# Side-chain replacements in a minibinder against an SGNH hydrolase-type esterase domain-containing protein

Target sequence: MAADLIDVYDQIVVRAQAHGIRVHGATLTPFGGNTGYDAPAREATRQTVNTWIRTSGRFDAVLDFDRVARDPQVPSRLLPAYDVGDHLHLSPAGYRALADSVPASVFRR

Starting binder sequence: LKNPRSLVVVPGETSDPDVLKRGRFDGPFPFDEEKGTVSLSLIAVDEEGRVEVQPITIDLSNPSETLDRVFE

Modelled complex:
């Protein structure tokens, strides 16, 4: 599961960089505690993929949305202030925090 | 966009050209395990700061088929 998404990301990077395009990869935000969405295998996959996004060096830059949105004491869960109450969908404050985290380099050289 | 300079790859599907300003990045787990697909959005930004968003669904049994079309 994780390896398949990593392969897709790698192919995107190779193809985009061949056209001279800088590529930014976004980490996956948490959903721990959501009744229909959360599963141990999904959380394990999320952590594996996020580790790869952060550390692989394949992306020109990383948008670490997981770090922005997660509860640092319970990293599989959203910060309470960013959680609408279902552990999956972000509150307006959470969406604003993600938007504010986008680096200027996305829009500039 | 004819000459994108930057691409942002996010999980989930969106068509919102203001997604980077609004922060509405829904669908944090991009897999559909039953279909064997992943859904991503490619957010292209040109030198003038114009944004175009392309949602894509990739069949994990043959990812290059979709990606060849996207990057053609």

All structures and outcomes here are computed predictions, and none has been confirmed by experiment.

## L42A

Binder L42, in the second strand, packs against target I12. With L42A in place, the target is predicted to be engaged less well than by the parent sequence, meaning the best design so far. Alanine makes no steady contact, probably because it is too short to reach I12. The parent is retained, as it is whenever a design fails to improve on it.

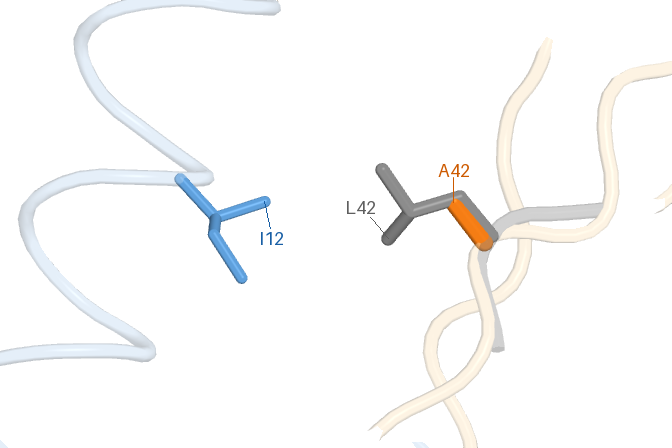
L42A beside target I12, with the old side chain gray, the new one orange and target residues blue. These views use one predicted model apiece and draw its polar contacts as dashes; the discussion ignores those that don't recur across predictions.

## P4Y

Binder P4 lies in a loop against target I21. The P4Y variant is predicted to bind much like the parent sequence. Tyrosine only grazes I21, suggesting that this contact contributes little.

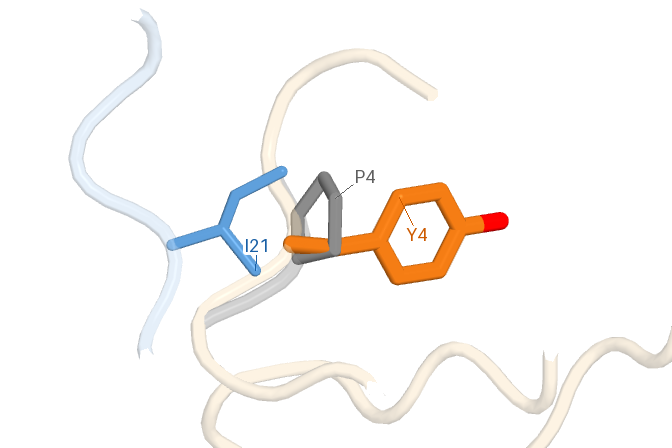
P4Y beside target I21.

## R5N and V8M

In the binder's first strand, R5 pairs with the backbone of target R22 and contacts R108 and R109, while V8 packs against target H24, L63 and V106. This variant's affinity is estimated to be lower than the parent's. Asparagine keeps only the backbone pairing, and methionine trades H24 for V102. Either change could be responsible.

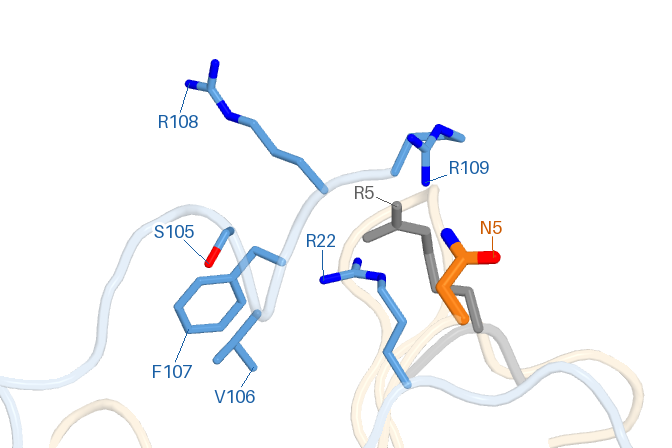
R5N with target R22 and S105 through R109.

## F29L

Binder loop residue F29 packs against target M1, F31, Y37, R42 and T45. With F29L included, the binder is expected to outbind the parent sequence. Leucine keeps the backbone hydrogen bond to Y37, gives up packing on M1 and Y37, and reaches R46; binder D26 also gains a hydrogen bond to the backbone of target L90. A smaller, branched side chain may settle the loop more comfortably than a flat ring. This design becomes the parent.

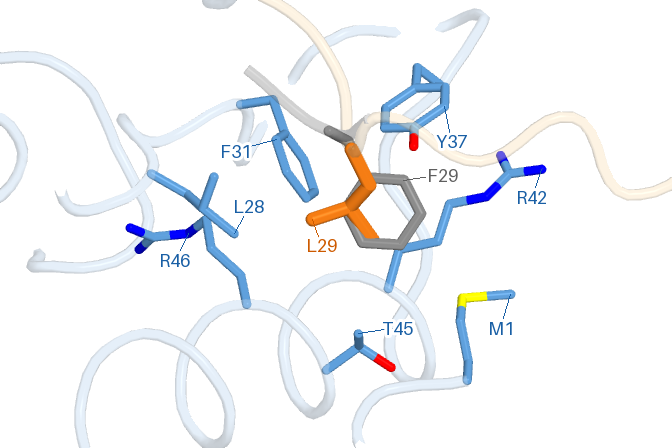
F29L among target M1, F31, Y37, R42, T45 and R46.

## G23V

Binder G23, in a loop, lightly brushes target Y95, L98 and A99. The prediction for G23V is a large setback. Valine packs against target F65, L98 and A99, but binder F25 loses L98. The added bulk may displace this neighbor, or the loop may need glycine's backbone freedom.

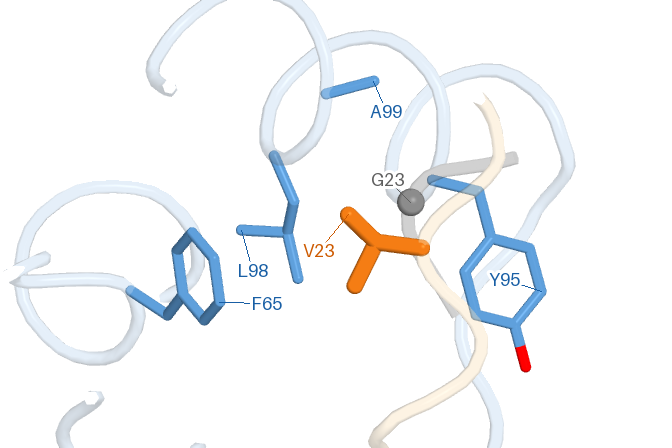
G23V near target F65, Y95, L98 and A99.

## L20F

The next replacement is L20F, at a binder loop position that rests on target F107. The computed outcome is a steep decline in binding. Phenylalanine lies against target F65 and A99 instead, and binder R24 loses target Y95. The ring apparently cannot take leucine's place without rearranging the interface.

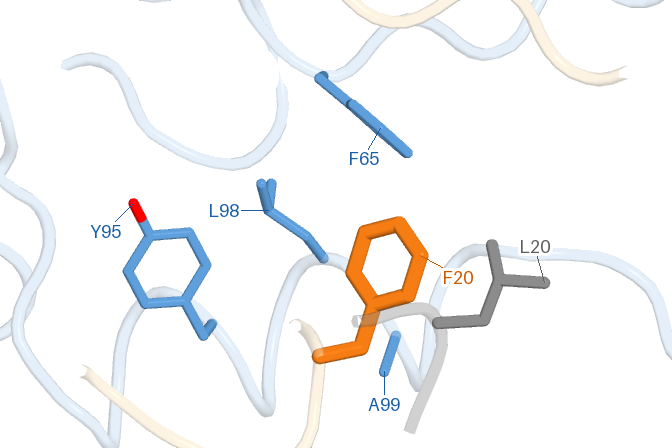
L20F near target F65, Y95, L98 and A99, with the old binder overlaid on the new pose.

## S6E and F71M

Binder S6, in the first strand, has only glancing contacts, whereas loop residue F71 packs against target I12, R15, A16 and H19. With S6E and F71M in place, the target is predicted to be engaged far less well. Glutamate gains a salt bridge to target R22 and a hydrogen bond to H24, but binder L7 loses a hydrogen bond to H24, and methionine loses H19. Disturbed strand pairing or the missing ring could outweigh the gains.

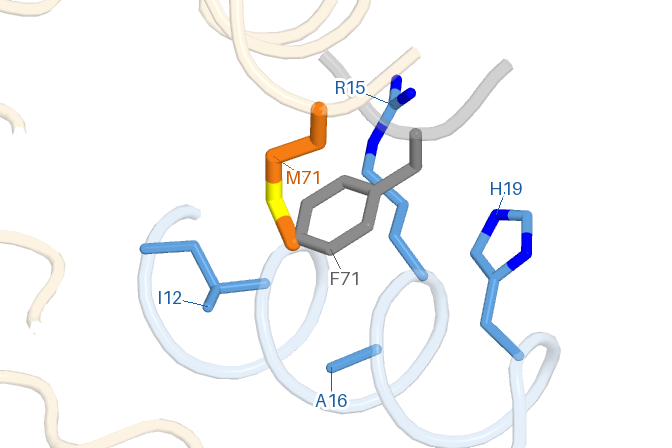
F71M with target I12, R15, A16 and H19.

## R24K and P30A

Binder loop residues R24 and P30 pack against target Y95 and L5, respectively. The double variant is modelled as a weaker binder than the parent sequence. Lysine keeps Y95, while alanine leaves L5 and binder L29 loses target R46. Removing proline may loosen the loop, although the replacements are not separated here.

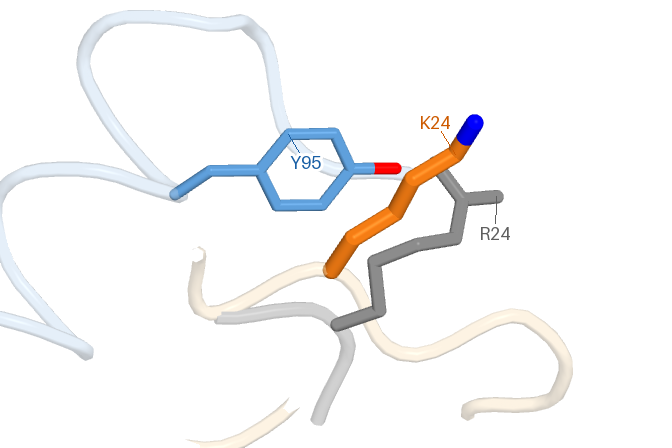
R24K beside target Y95.

## V9I and L20M

Binder V9, in the first strand, packs against target Y9 and I12, and binder L20 against target F107. This variant's affinity is estimated to be far below the parent's. Both new residues keep the old contacts, with isoleucine adding target V23 and methionine V102, although binder V8 loses target V106. The contacts do not explain so large a decline.

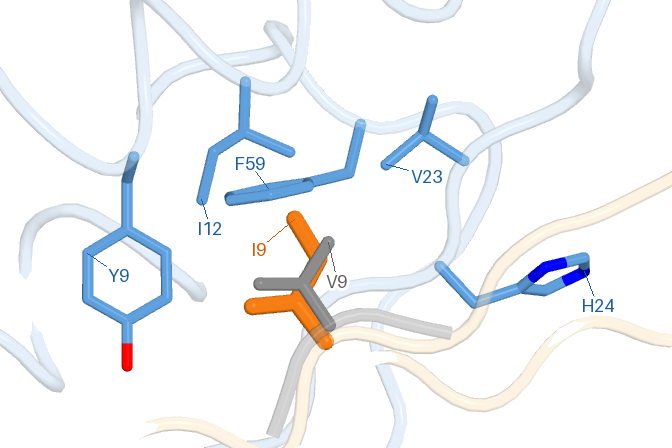
V9I among target Y9, I12, V23, H24 and F59.

## F25T

Binder F25 extends from a loop onto target F65 and L98. Carrying F25T, the binder is expected to underperform the parent sequence badly. Threonine loses both contacts and merely skims target H89. A short, polar side chain probably cannot cover this hydrophobic patch.

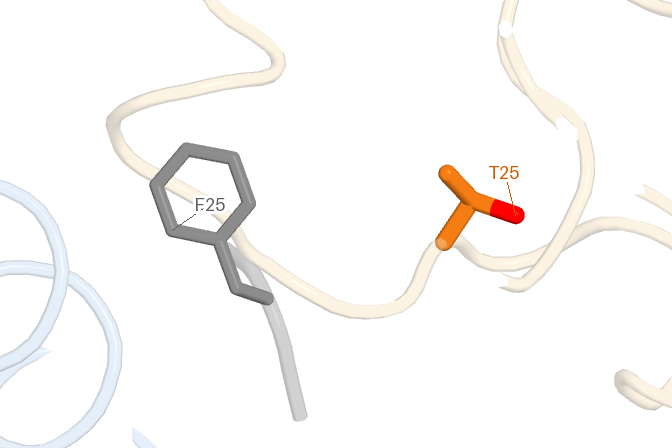
F25T with the old binder overlaid on the new pose and no target residue close enough to draw.

## L67R

Binder L67, in the helix, packs against target Q11, I12 and R15. L67R is predicted to be a major setback. Arginine keeps packing only on Q11 and brings its positive charge near R15, so lost hydrophobic contact and repulsion are both likely causes.

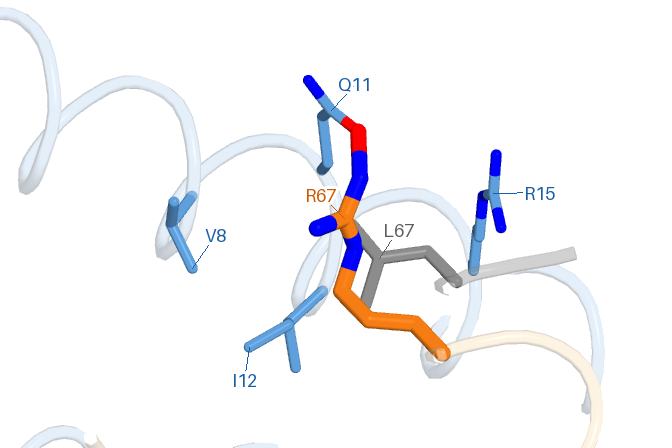
L67R with target V8, Q11, I12 and R15.

## R24Y and S64K

This design combines R24Y, at the binder's contact with target Y95, and S64K, at a helix position that grazes target Q11 and R15. Predicted binding declines sharply. The local contacts are unchanged and offer no explanation, though binder V8 loses target L63 and V106 elsewhere.

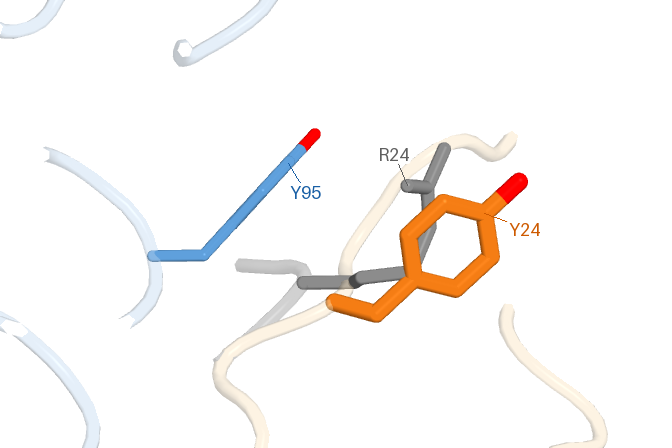
R24Y beside target Y95.

## R24K and E72L

Binder R24 rests on target Y95, and the binder's terminal E72 only brushes target H19. With R24K and E72L in place, the target is predicted to be engaged better than by the parent sequence. Lysine and leucine make the same contacts as their predecessors, leaving the gain unexplained. R24K also appeared in a less favorable design with P30A, but neither design isolates it. Both replacements join F29L in the new parent.

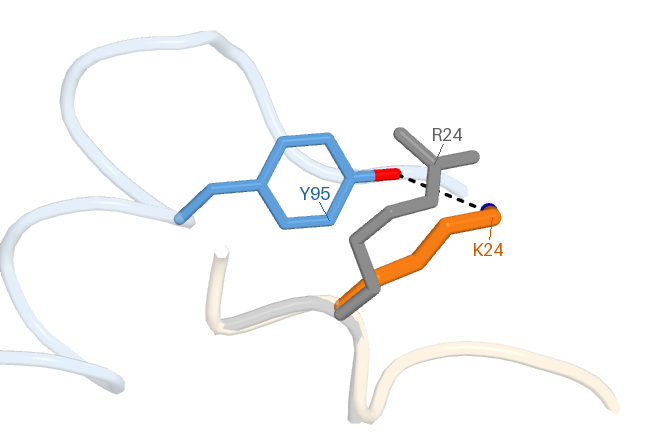
R24K against target Y95.

## L60K and D68A

Binder loop residue L60 packs against target D4, and helix residue D68 forms a salt bridge with target R15. This variant is modelled as a weaker binder than the parent. Lysine gains a salt bridge to D4, while alanine forfeits the one to R15. The new ion pair may not repay the loss of the old.

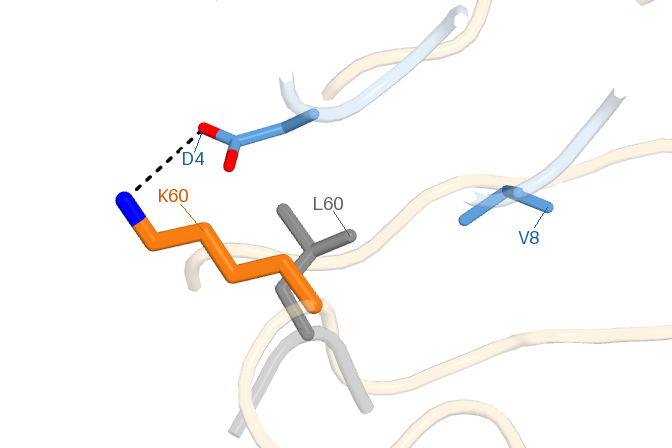
L60K near target D4 and V8.

## L29F and S64T

Binder L29 contacts target F31, Y37, R42, T45 and R46, while binder S64 grazes target Q11 and R15. With L29F and S64T, affinity is estimated to be much lower than the parent's. Threonine gains a hydrogen bond to Q11, but phenylalanine exchanges Y37 and R46 for M1. This agrees with the earlier preference for leucine, although S64T may contribute.

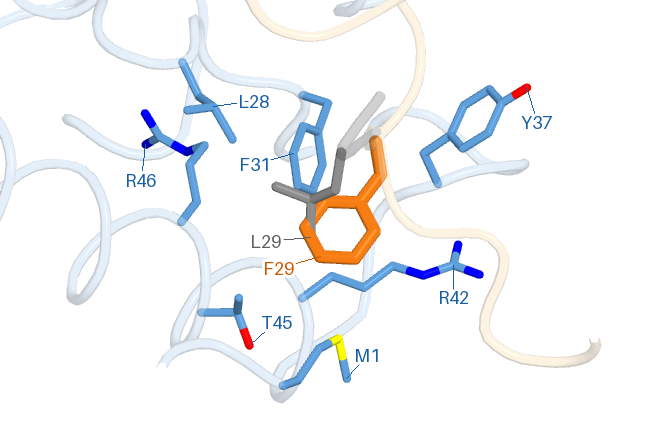
L29F among target M1, F31, Y37, R42, T45 and R46.

## L42A and P63E

Binder L42 packs against target I12, and binder P63, in the helix, lightly touches target D7 and Q11. With both replaced, the binder is expected to fall far short of the parent sequence. Alanine again loses I12, and glutamate packs against target V8 with its negative charge near D7. Repulsion may compound the penalty seen for L42A alone.

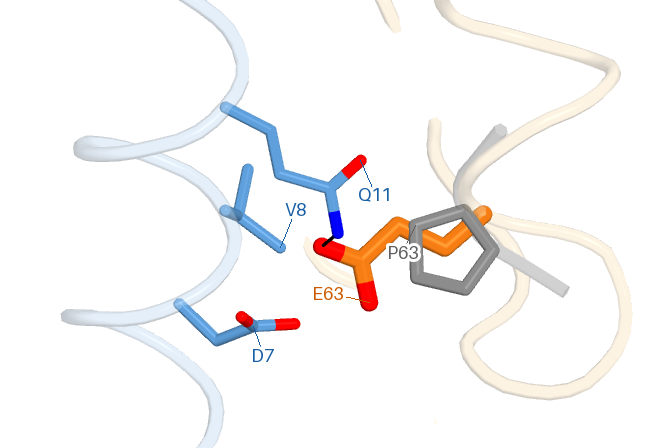
P63E near target D7, V8 and Q11.

## P30V

Binder P30 holds its loop against target L5. The prediction for P30V is a severe setback. Valine contacts target L28 instead, and binder D26 loses target H89 and L90. Together with the P30A design, this suggests that proline's rigid ring sets the shape of the loop.

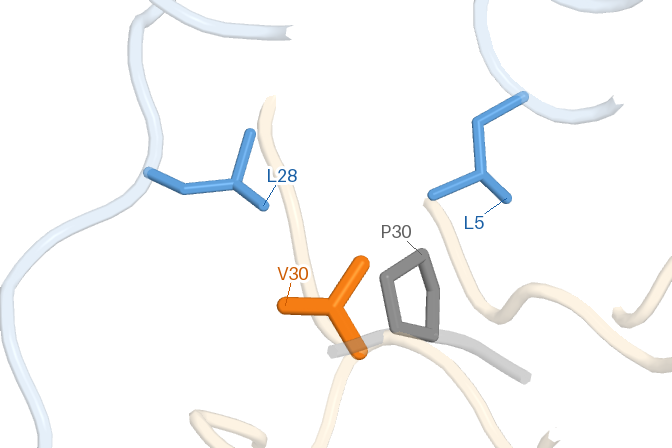
P30V with target L5 and L28.

## P11W and G23I

The replacements here are P11W, where the binder's first strand meets target L28, and G23I, where its loop skims target Y95, L98 and A99. The computed outcome is a large decline in binding. Tryptophan adds target T29 and isoleucine packs against F65, Y95, L98 and A99, but binder F25 loses both F65 and L98. As with G23V, crowding is plausible, though tryptophan may share the blame.

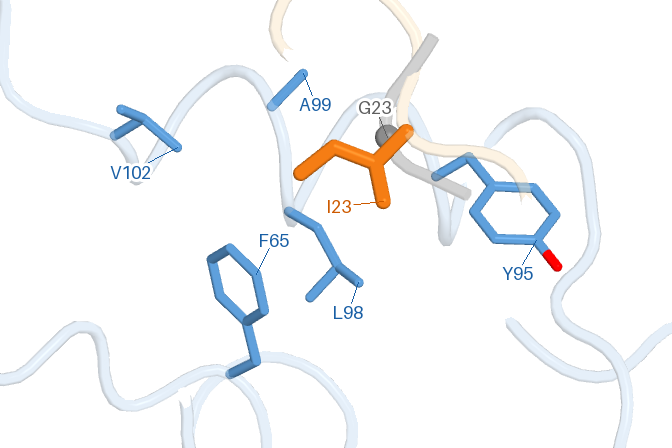
G23I among target F65, Y95, L98, A99 and V102.

## E33M and V45Q

Binder loop residue E33 packs against target M1, and binder V45, in the second strand, against target F107. With E33M and V45Q in place, the target is predicted to be engaged much less well. Both contacts persist and methionine adds target R42, but binder D26 loses target H89 and L90. A polar amide may suit F107 poorly, or the acid may matter near R42; this design cannot distinguish them.

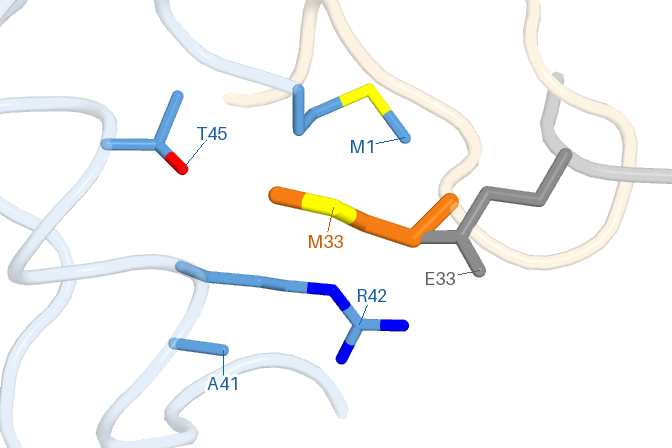
E33M near target M1, A41, R42 and T45.

## The resulting binder

The best design carries F29L, R24K and E72L. It is predicted to bind far better than the starting sequence, with a confidently modelled interface.

Final binder sequence: LKNPRSLVVVPGETSDPDVLKRGKFDGPLPFDEEKGTVSLSLIAVDEEGRVEVQPITIDLSNPSETLDRVFL

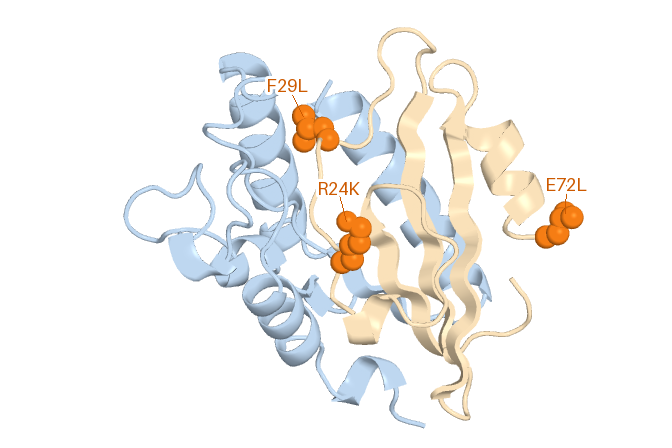
The final complex, with the target pale blue, the binder pale orange and side chains that differ from the start as orange spheres.

## What the target asks of a binder

The predictions favor a binder whose first strand pairs with the backbone of target R22 and H24, flanked by well-fitted hydrophobic side chains. Single replacements support binder L42 and L67 against target I12, L20 against target F107, and F25 over target F65 and L98. In the binder's long loop, they favor glycine at 23, proline at 30, and leucine over phenylalanine at 29, facing target F31, Y37, R42, T45 and R46.

Evidence from paired replacements is less certain, but supports keeping binder R5, V8 and V9 in the strand, aromatic F71 by target H19, and acidic D68 opposite target R15. Binder K24 and L72 are favored only as a pair, while position 4 tolerates tyrosine.

The predictions argue against shortening the hydrophobic anchors, adding bulk at binder positions 20 and 23, and placing like charges beside target R15 or, more tentatively, D7. Extra contacts often accompany weaker predicted binding, so a new side chain must also leave its neighbors in place.